Tuning a minibinder against a SPOR domain-containing protein

Target, a SPOR domain-containing protein or one domain of it: MLIRSQNKEVLVAFESLPNIEVSGRVISARRDMGWCCLLGEYSTKAKAMKVLDMIQEAYEEYKITCTFLTGFTGHRAIVESNDIQVNGFKELVKSFKKNMVFQMPEDSEVEA

Starting binder, 82 residues: MSAEEHLEIFLEKFAELVELVKRFERLKREKSPGARRERRAVLRRMKEVVLEANRHARAVLSDDDPEASAEPKARLAAVANQ

Co-folded model of the target and the binder:
């Protein structure tokens, strides 16, 4: 799963990060002592903590969907389809595509 | 258990997983504490359903009876091609 920063200028891979942390009203990604990336800033610490929860839930959904799609399709690539006659599998693929990138929300989109 | 029986269980779990994903997407828009608790329960059930579905799909794929397993294997592949 990728995370796009609030200002949309930075894209980081979730799986490559040793941590994502809230410090005051700021959420940042840190790879080591020499590298830190601002993911977003919120009007309150409560909102920043809520966004951290949203990242966790998004990753859980992404991993579950990925596990399913790779588990029984191990003999075939993940199929992309716009066929409106195929509702069940299409809905899962649509959810997987939607969840490949987590956009850090704007402050006004968050309620805590 | 036969490959056909495994396939039928897989299709039931697959249908359940689709409904759970739809439900989770709706709950993302709700702001209440009850909605958060329900989202967590949905994620837990999604994980269980995926593990069950994949178990039965593997059982279909690993069935060594070519006559009994040919149709279930073809139906499972059709799901993956949608």

The site is largely helical. The binder's three helices cover a hydrophobic patch that includes target Ile64, Phe68, Phe72, Phe89 and Leu92, while basic binder side chains pair with target Asp53, Glu57 and Glu61. All structures and outcomes here are a model's predictions, not laboratory measurements. Each round makes one binder substitution in the best design so far and is judged against that design.

Round 1. Asn81 in helix 3 hydrogen-bonds to target Arg76. What does Asn81 to His do?

Prediction: The ranking hardly moves, and Asn stays. His loses the hydrogen bond and only grazes target Ile78, suggesting that the bond contributes little.

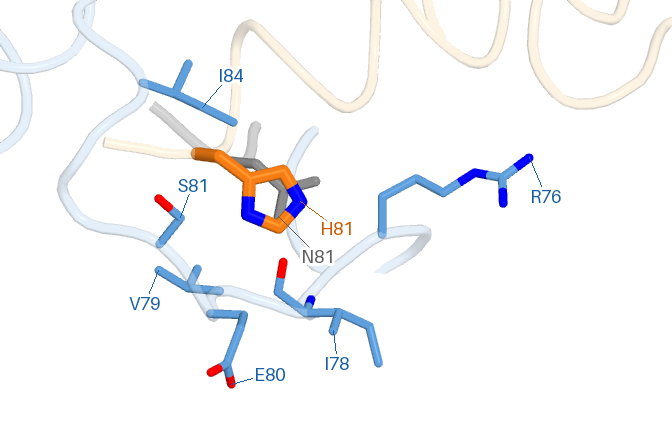
Asn81 (gray) to His (orange), with target residues in blue, including Arg76 and Ile78. Dashes in these pictures mark polar contacts in a single prediction; the discussion ignores those that don't recur across predictions.

Round 2. Lys47 in helix 2 rests against target Ile64. How does Lys47 to Pro fare?

Prediction: It is computed to be highly unfavorable, with no reliable placement of the binder. Proline lacks a backbone amide hydrogen and probably disrupts the helix.

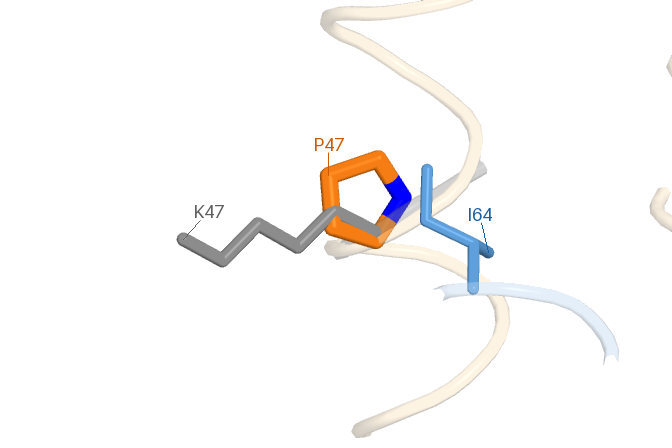
Lys47 to Pro, beside target Ile64.

Round 3. Leu17 in helix 1 contacts target Phe68 and Leu92. What follows from Leu17 to Ala?

Prediction: The variant ranks lower, and its position on the target is uncertain. A methyl group is probably too small to fill this hydrophobic space.

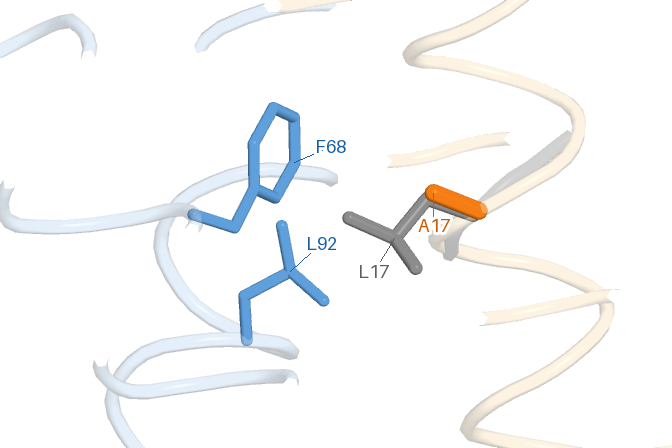
Leu17 to Ala, with target Phe68 and Leu92.

Round 4. Phe14 in helix 1 lies against target Phe68, Gly88, Phe89 and Leu92. What about Phe14 to Leu?

Prediction: This is predicted to improve binding greatly and is carried forward. Leu keeps target Phe68 and Phe89 and adds Val86. The binder shifts, bringing its Phe10 to target His75, Leu11 to target Ile84 and Val21 to target Phe96, while Glu25 loses its salt bridge to target Lys98. A smaller hydrophobic side chain may let helix 1 settle more snugly.

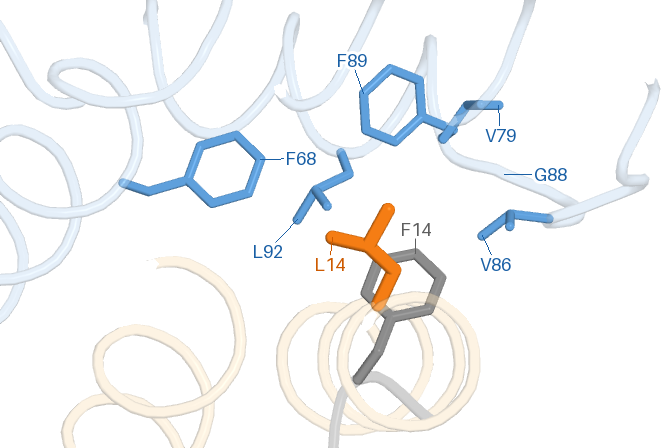
Phe14 to Leu, among target Phe68, Val86, Gly88, Phe89 and Leu92.

Round 5. Phe24 in helix 1 leans on target Glu57 and Glu61. Does Phe24 to Tyr matter?

Prediction: The change is predicted to be tolerated, but is not kept. Tyr retains both neighbors and hydrogen-bonds to target Glu57. Loss of the salt bridge from binder Lys28 to target Glu61 may offset that gain.

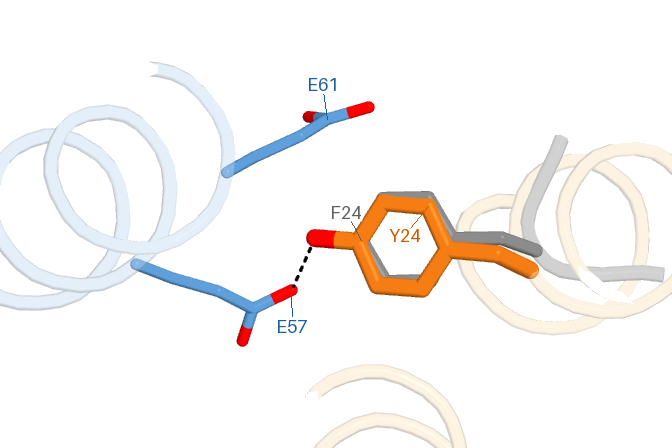
Phe24 to Tyr, near target Glu57 and Glu61.

Round 6. Arg39 in helix 2 lies along target Glu57, forming a salt bridge. What comes of Arg39 to Ile?

Prediction: It is predicted to destabilize the complex. Ile still touches target Glu57 but cannot pair with its charge, the likely cause.

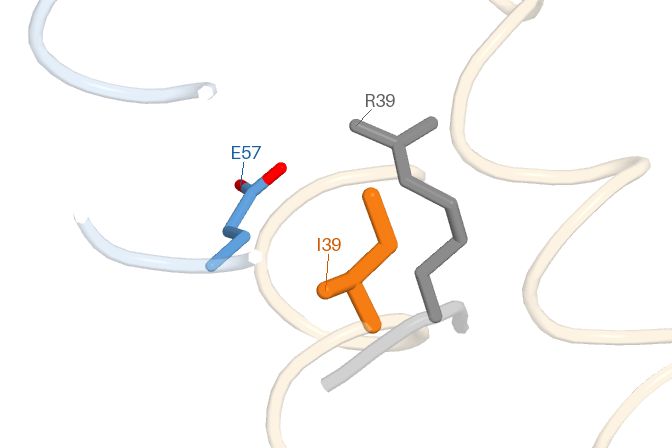
Arg39 to Ile, beside target Glu57.

Round 7. Leu43 in helix 2 meets target Glu61 and Ile64. How does Leu43 to Thr compare?

Prediction: This design ranks far lower and has no dependable bound arrangement. Short, polar Thr probably covers target Ile64 poorly, and it is less suited to a helix.

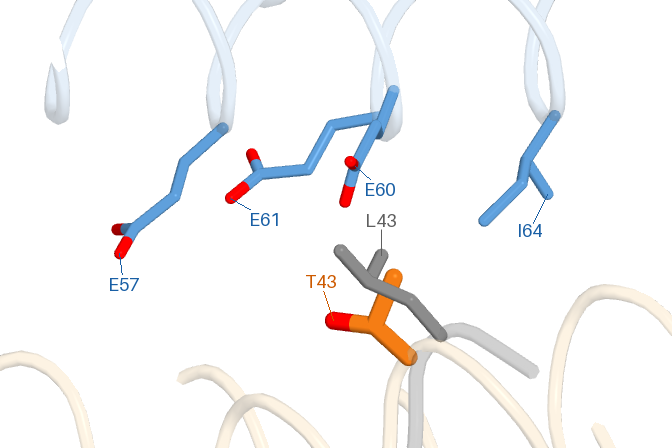
Leu43 to Thr, with target Glu57, Glu60, Glu61 and Ile64.

Round 8. Val21 in helix 1 nestles against target Leu92 and Phe96. What does Val21 to Ile bring?

Prediction: The substitution is predicted to be very damaging. Ile keeps target Leu92 but loses Phe96, and the binder moves, parting its Phe10 from target His75. The space seems too tight for another methyl group.

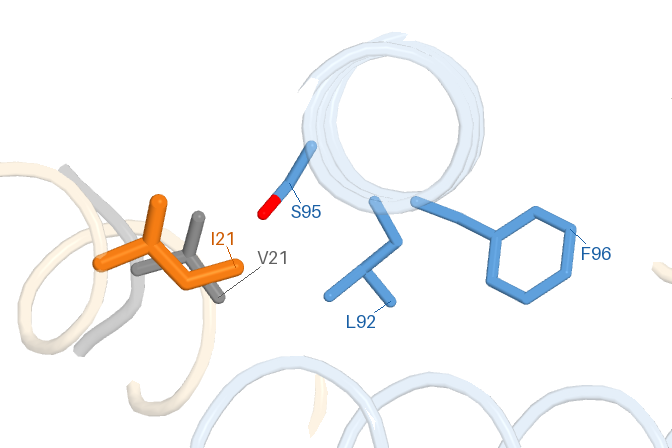
Val21 to Ile, near target Leu92, Ser95 and Phe96.

Round 9. Binder Lys47 still contacts target Ile64. What happens with Lys47 to Ile?

Prediction: Binding is predicted to be severely impaired. The binder cannot be placed with confidence, so contacts offer no explanation. Branching next to the backbone may fit this helical position badly.

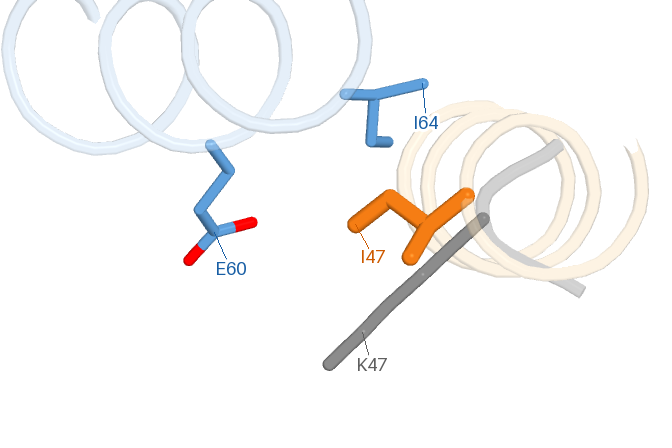
Lys47 to Ile, overlaid on the earlier design's pose, with target Glu60 and Ile64.

Round 10. Glu25 in helix 1 hydrogen-bonds to target Ser95 and sits near the like charge of target Glu61. What is the effect of Glu25 to Asp?

Prediction: It is computed to be strongly unfavorable. Asp remains near target Glu61 but loses the hydrogen bond, perhaps for lack of reach. The binder shifts, separating its Val21 from target Phe96 and Phe10 from target His75.

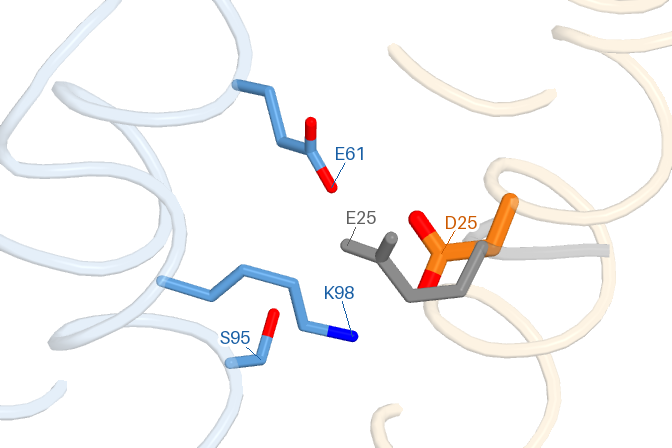
Glu25 to Asp, with target Glu61, Ser95 and Lys98.

Round 11. Leu7 in helix 1 only brushes target Ile78. How does Leu7 to Ile fare?

Prediction: It ranks higher and joins Leu14 in the best design so far. Ile packs against target Ile78, probably because its branching suits that surface. As the binder adjusts, its Leu11 trades target Ile84 for Asn82, and Leu14 leaves target Val86.

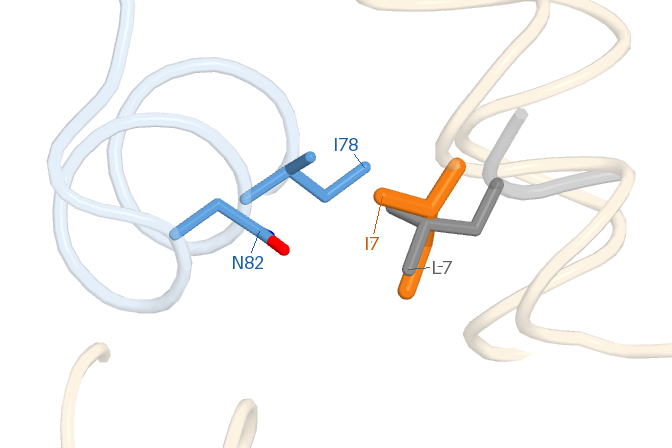
Leu7 to Ile, near target Ile78 and Asn82.

Round 12. Binder Lys47 carries a positive charge and touches target Ile64. What if Lys47 to Glu reverses that charge?

Prediction: The rank is essentially unchanged, and Lys remains. Glu also lies against target Ile64. Taken with Pro and Ile, this suggests that a flexible, helix-friendly side chain matters more here than charge.

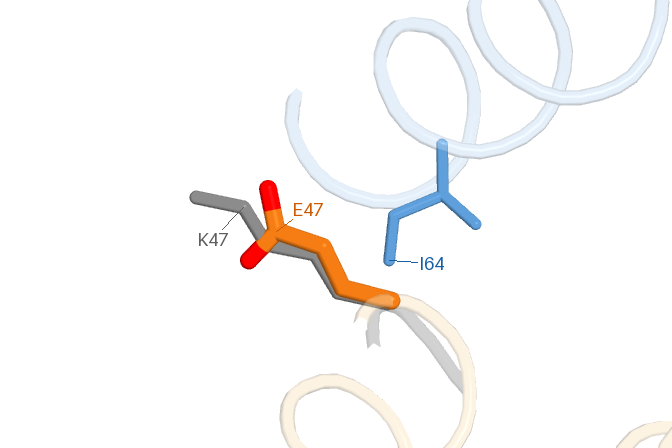
Lys47 to Glu, beside target Ile64.

Round 13. Phe10 in helix 1 covers target His75 and Ile78. What does Phe10 to Leu change?

Prediction: The swap is computed to be roughly neutral and is not adopted. Leu holds only target Ile78, but binder Leu14 moves from target Phe68 to His75, possibly compensating.

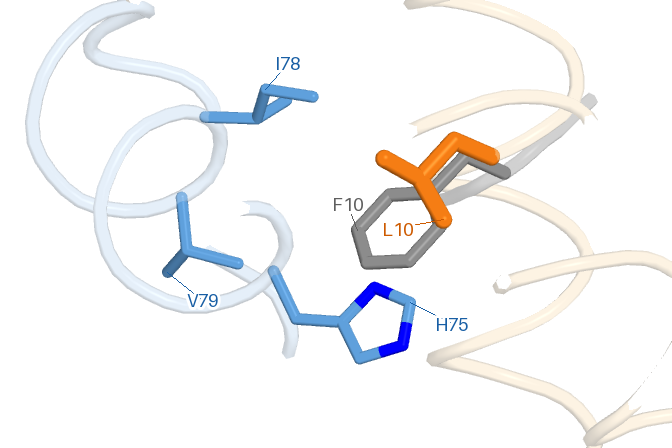
Phe10 to Leu, with target His75, Ile78 and Val79.

Round 14. Binder Leu14 now sits against target Phe68 and Phe89. How does Leu14 to Ile compare?

Prediction: The two rank about equally, so Leu stays. Ile keeps the same partners, consistent with a preference for a medium-sized aliphatic group.

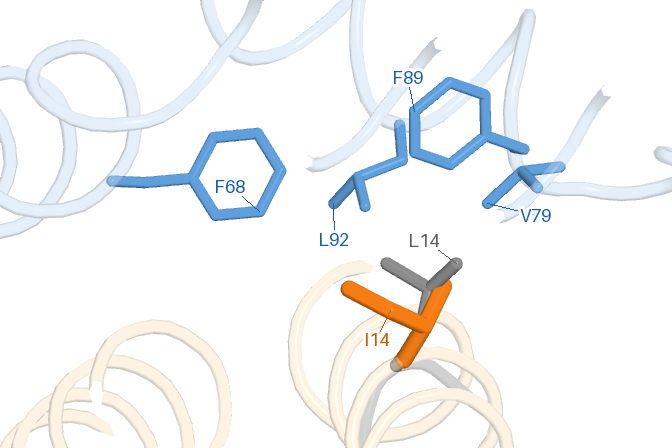
Leu14 to Ile, among target Phe68, Val79, Phe89 and Leu92.

Round 15. Asn54 in helix 2 hydrogen-bonds to the backbone of target Thr67 and to target His75, which it also rests against. What results from Asn54 to Tyr?

Prediction: It is predicted to destabilize the complex greatly. Tyr loses those bonds and meets target Gly71 and Phe72, while binder Phe10 comes away from target His75 and Ile78. The missing polar anchor may explain the shift.

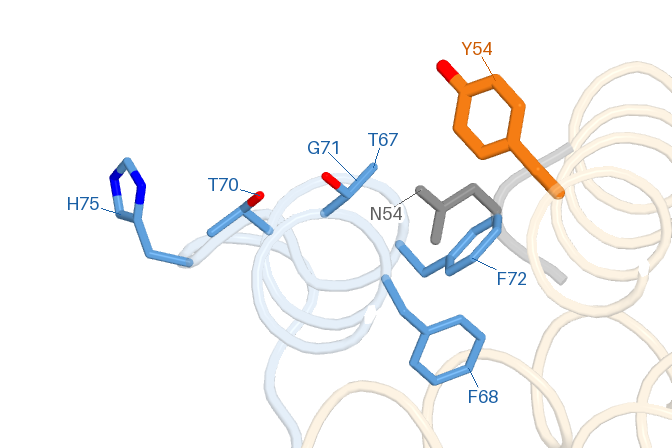
Asn54 to Tyr, with target Thr67, Gly71, Phe72 and His75.

Round 16. With binder Asn54 still linked to target Thr67 and His75, what does Asn54 to Phe do?

Prediction: This too ranks far lower. Phe lands on target Gly71 and Phe72 with similar losses elsewhere, so the tyrosine hydroxyl is unlikely to be the cause.

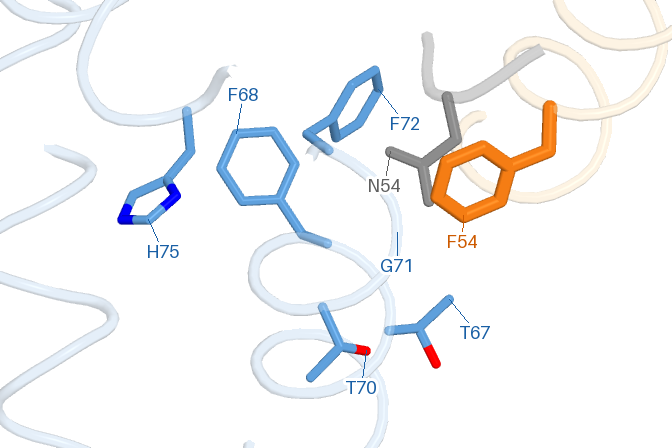
Asn54 to Phe, near target Thr67, Gly71, Phe72 and His75.

Round 17. Val60 in helix 2 scarcely reaches target Ile78. What about Val60 to Leu?

Prediction: It is predicted to be tolerated, with no clear gain, and Val is retained. Leu makes fuller contact with target Ile78, but binder Val79 leaves target Glu80, which may cancel the benefit.

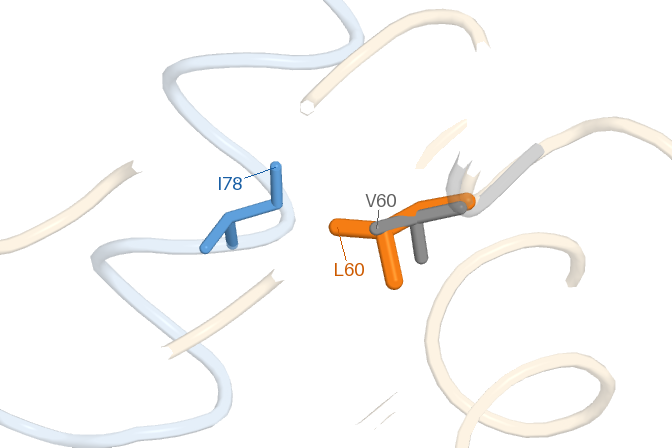
Val60 to Leu, beside target Ile78.

Round 18. Binder Asn54 bonds to target Thr67 and His75 through a compact side chain. How does the similarly sized Asn54 to Leu fare?

Prediction: Leu is predicted to impair binding sharply. It touches target Thr67, Gly71 and Phe72 without hydrogen bonds, and the binder shifts again. Together, the substitutions here point to lost polar bonding more than bulk.

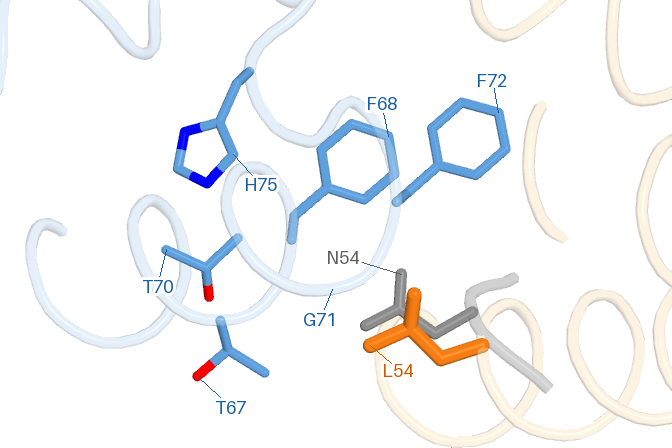
Asn54 to Leu, with target Thr67, Gly71, Phe72 and His75.

The best design overall combines Phe14 to Leu with Leu7 to Ile. It ranks far higher than the start, and its interface is confidently modelled.

Final sequence: MSAEEHIEIFLEKLAELVELVKRFERLKREKSPGARRERRAVLRRMKEVVLEANRHARAVLSDDDPEASAEPKARLAAVANQ

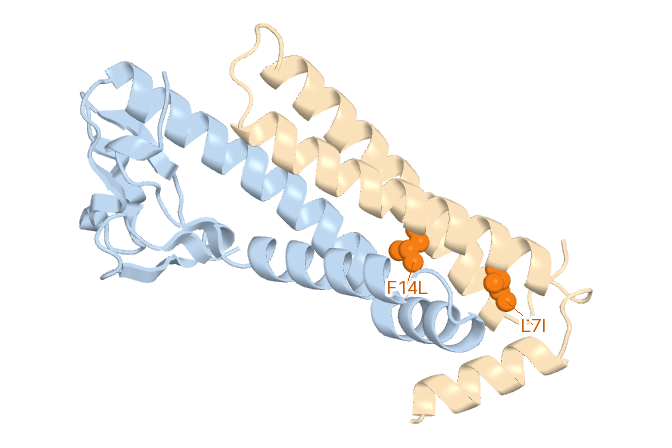
The final complex, with the target pale blue, the binder pale orange, and binder Ile7 and Leu14 as orange spheres.

The predictions favor closely fitted hydrophobic side chains along binder helix 1: Ile7 against target Ile78, Leu or Ile at position 14 against target Phe68 and Phe89, and Leu17 and Val21 against target Leu92 and Phe96. On helix 2 they favor Leu43 over target Ile64, a positive Arg39 opposite target Glu57, and a hydrogen-bonding Asn54 for target Thr67 and His75. Binder positions 10, 24, 60 and 81 accept the alternatives tried, and position 47 takes Lys or Glu.

The modelled results advise against a bulky Phe at binder position 14, enlarging Val21, shortening Leu17, Glu25 or Leu43, placing Pro or Ile at position 47, and replacing Arg39 or Asn54 with a hydrophobic residue.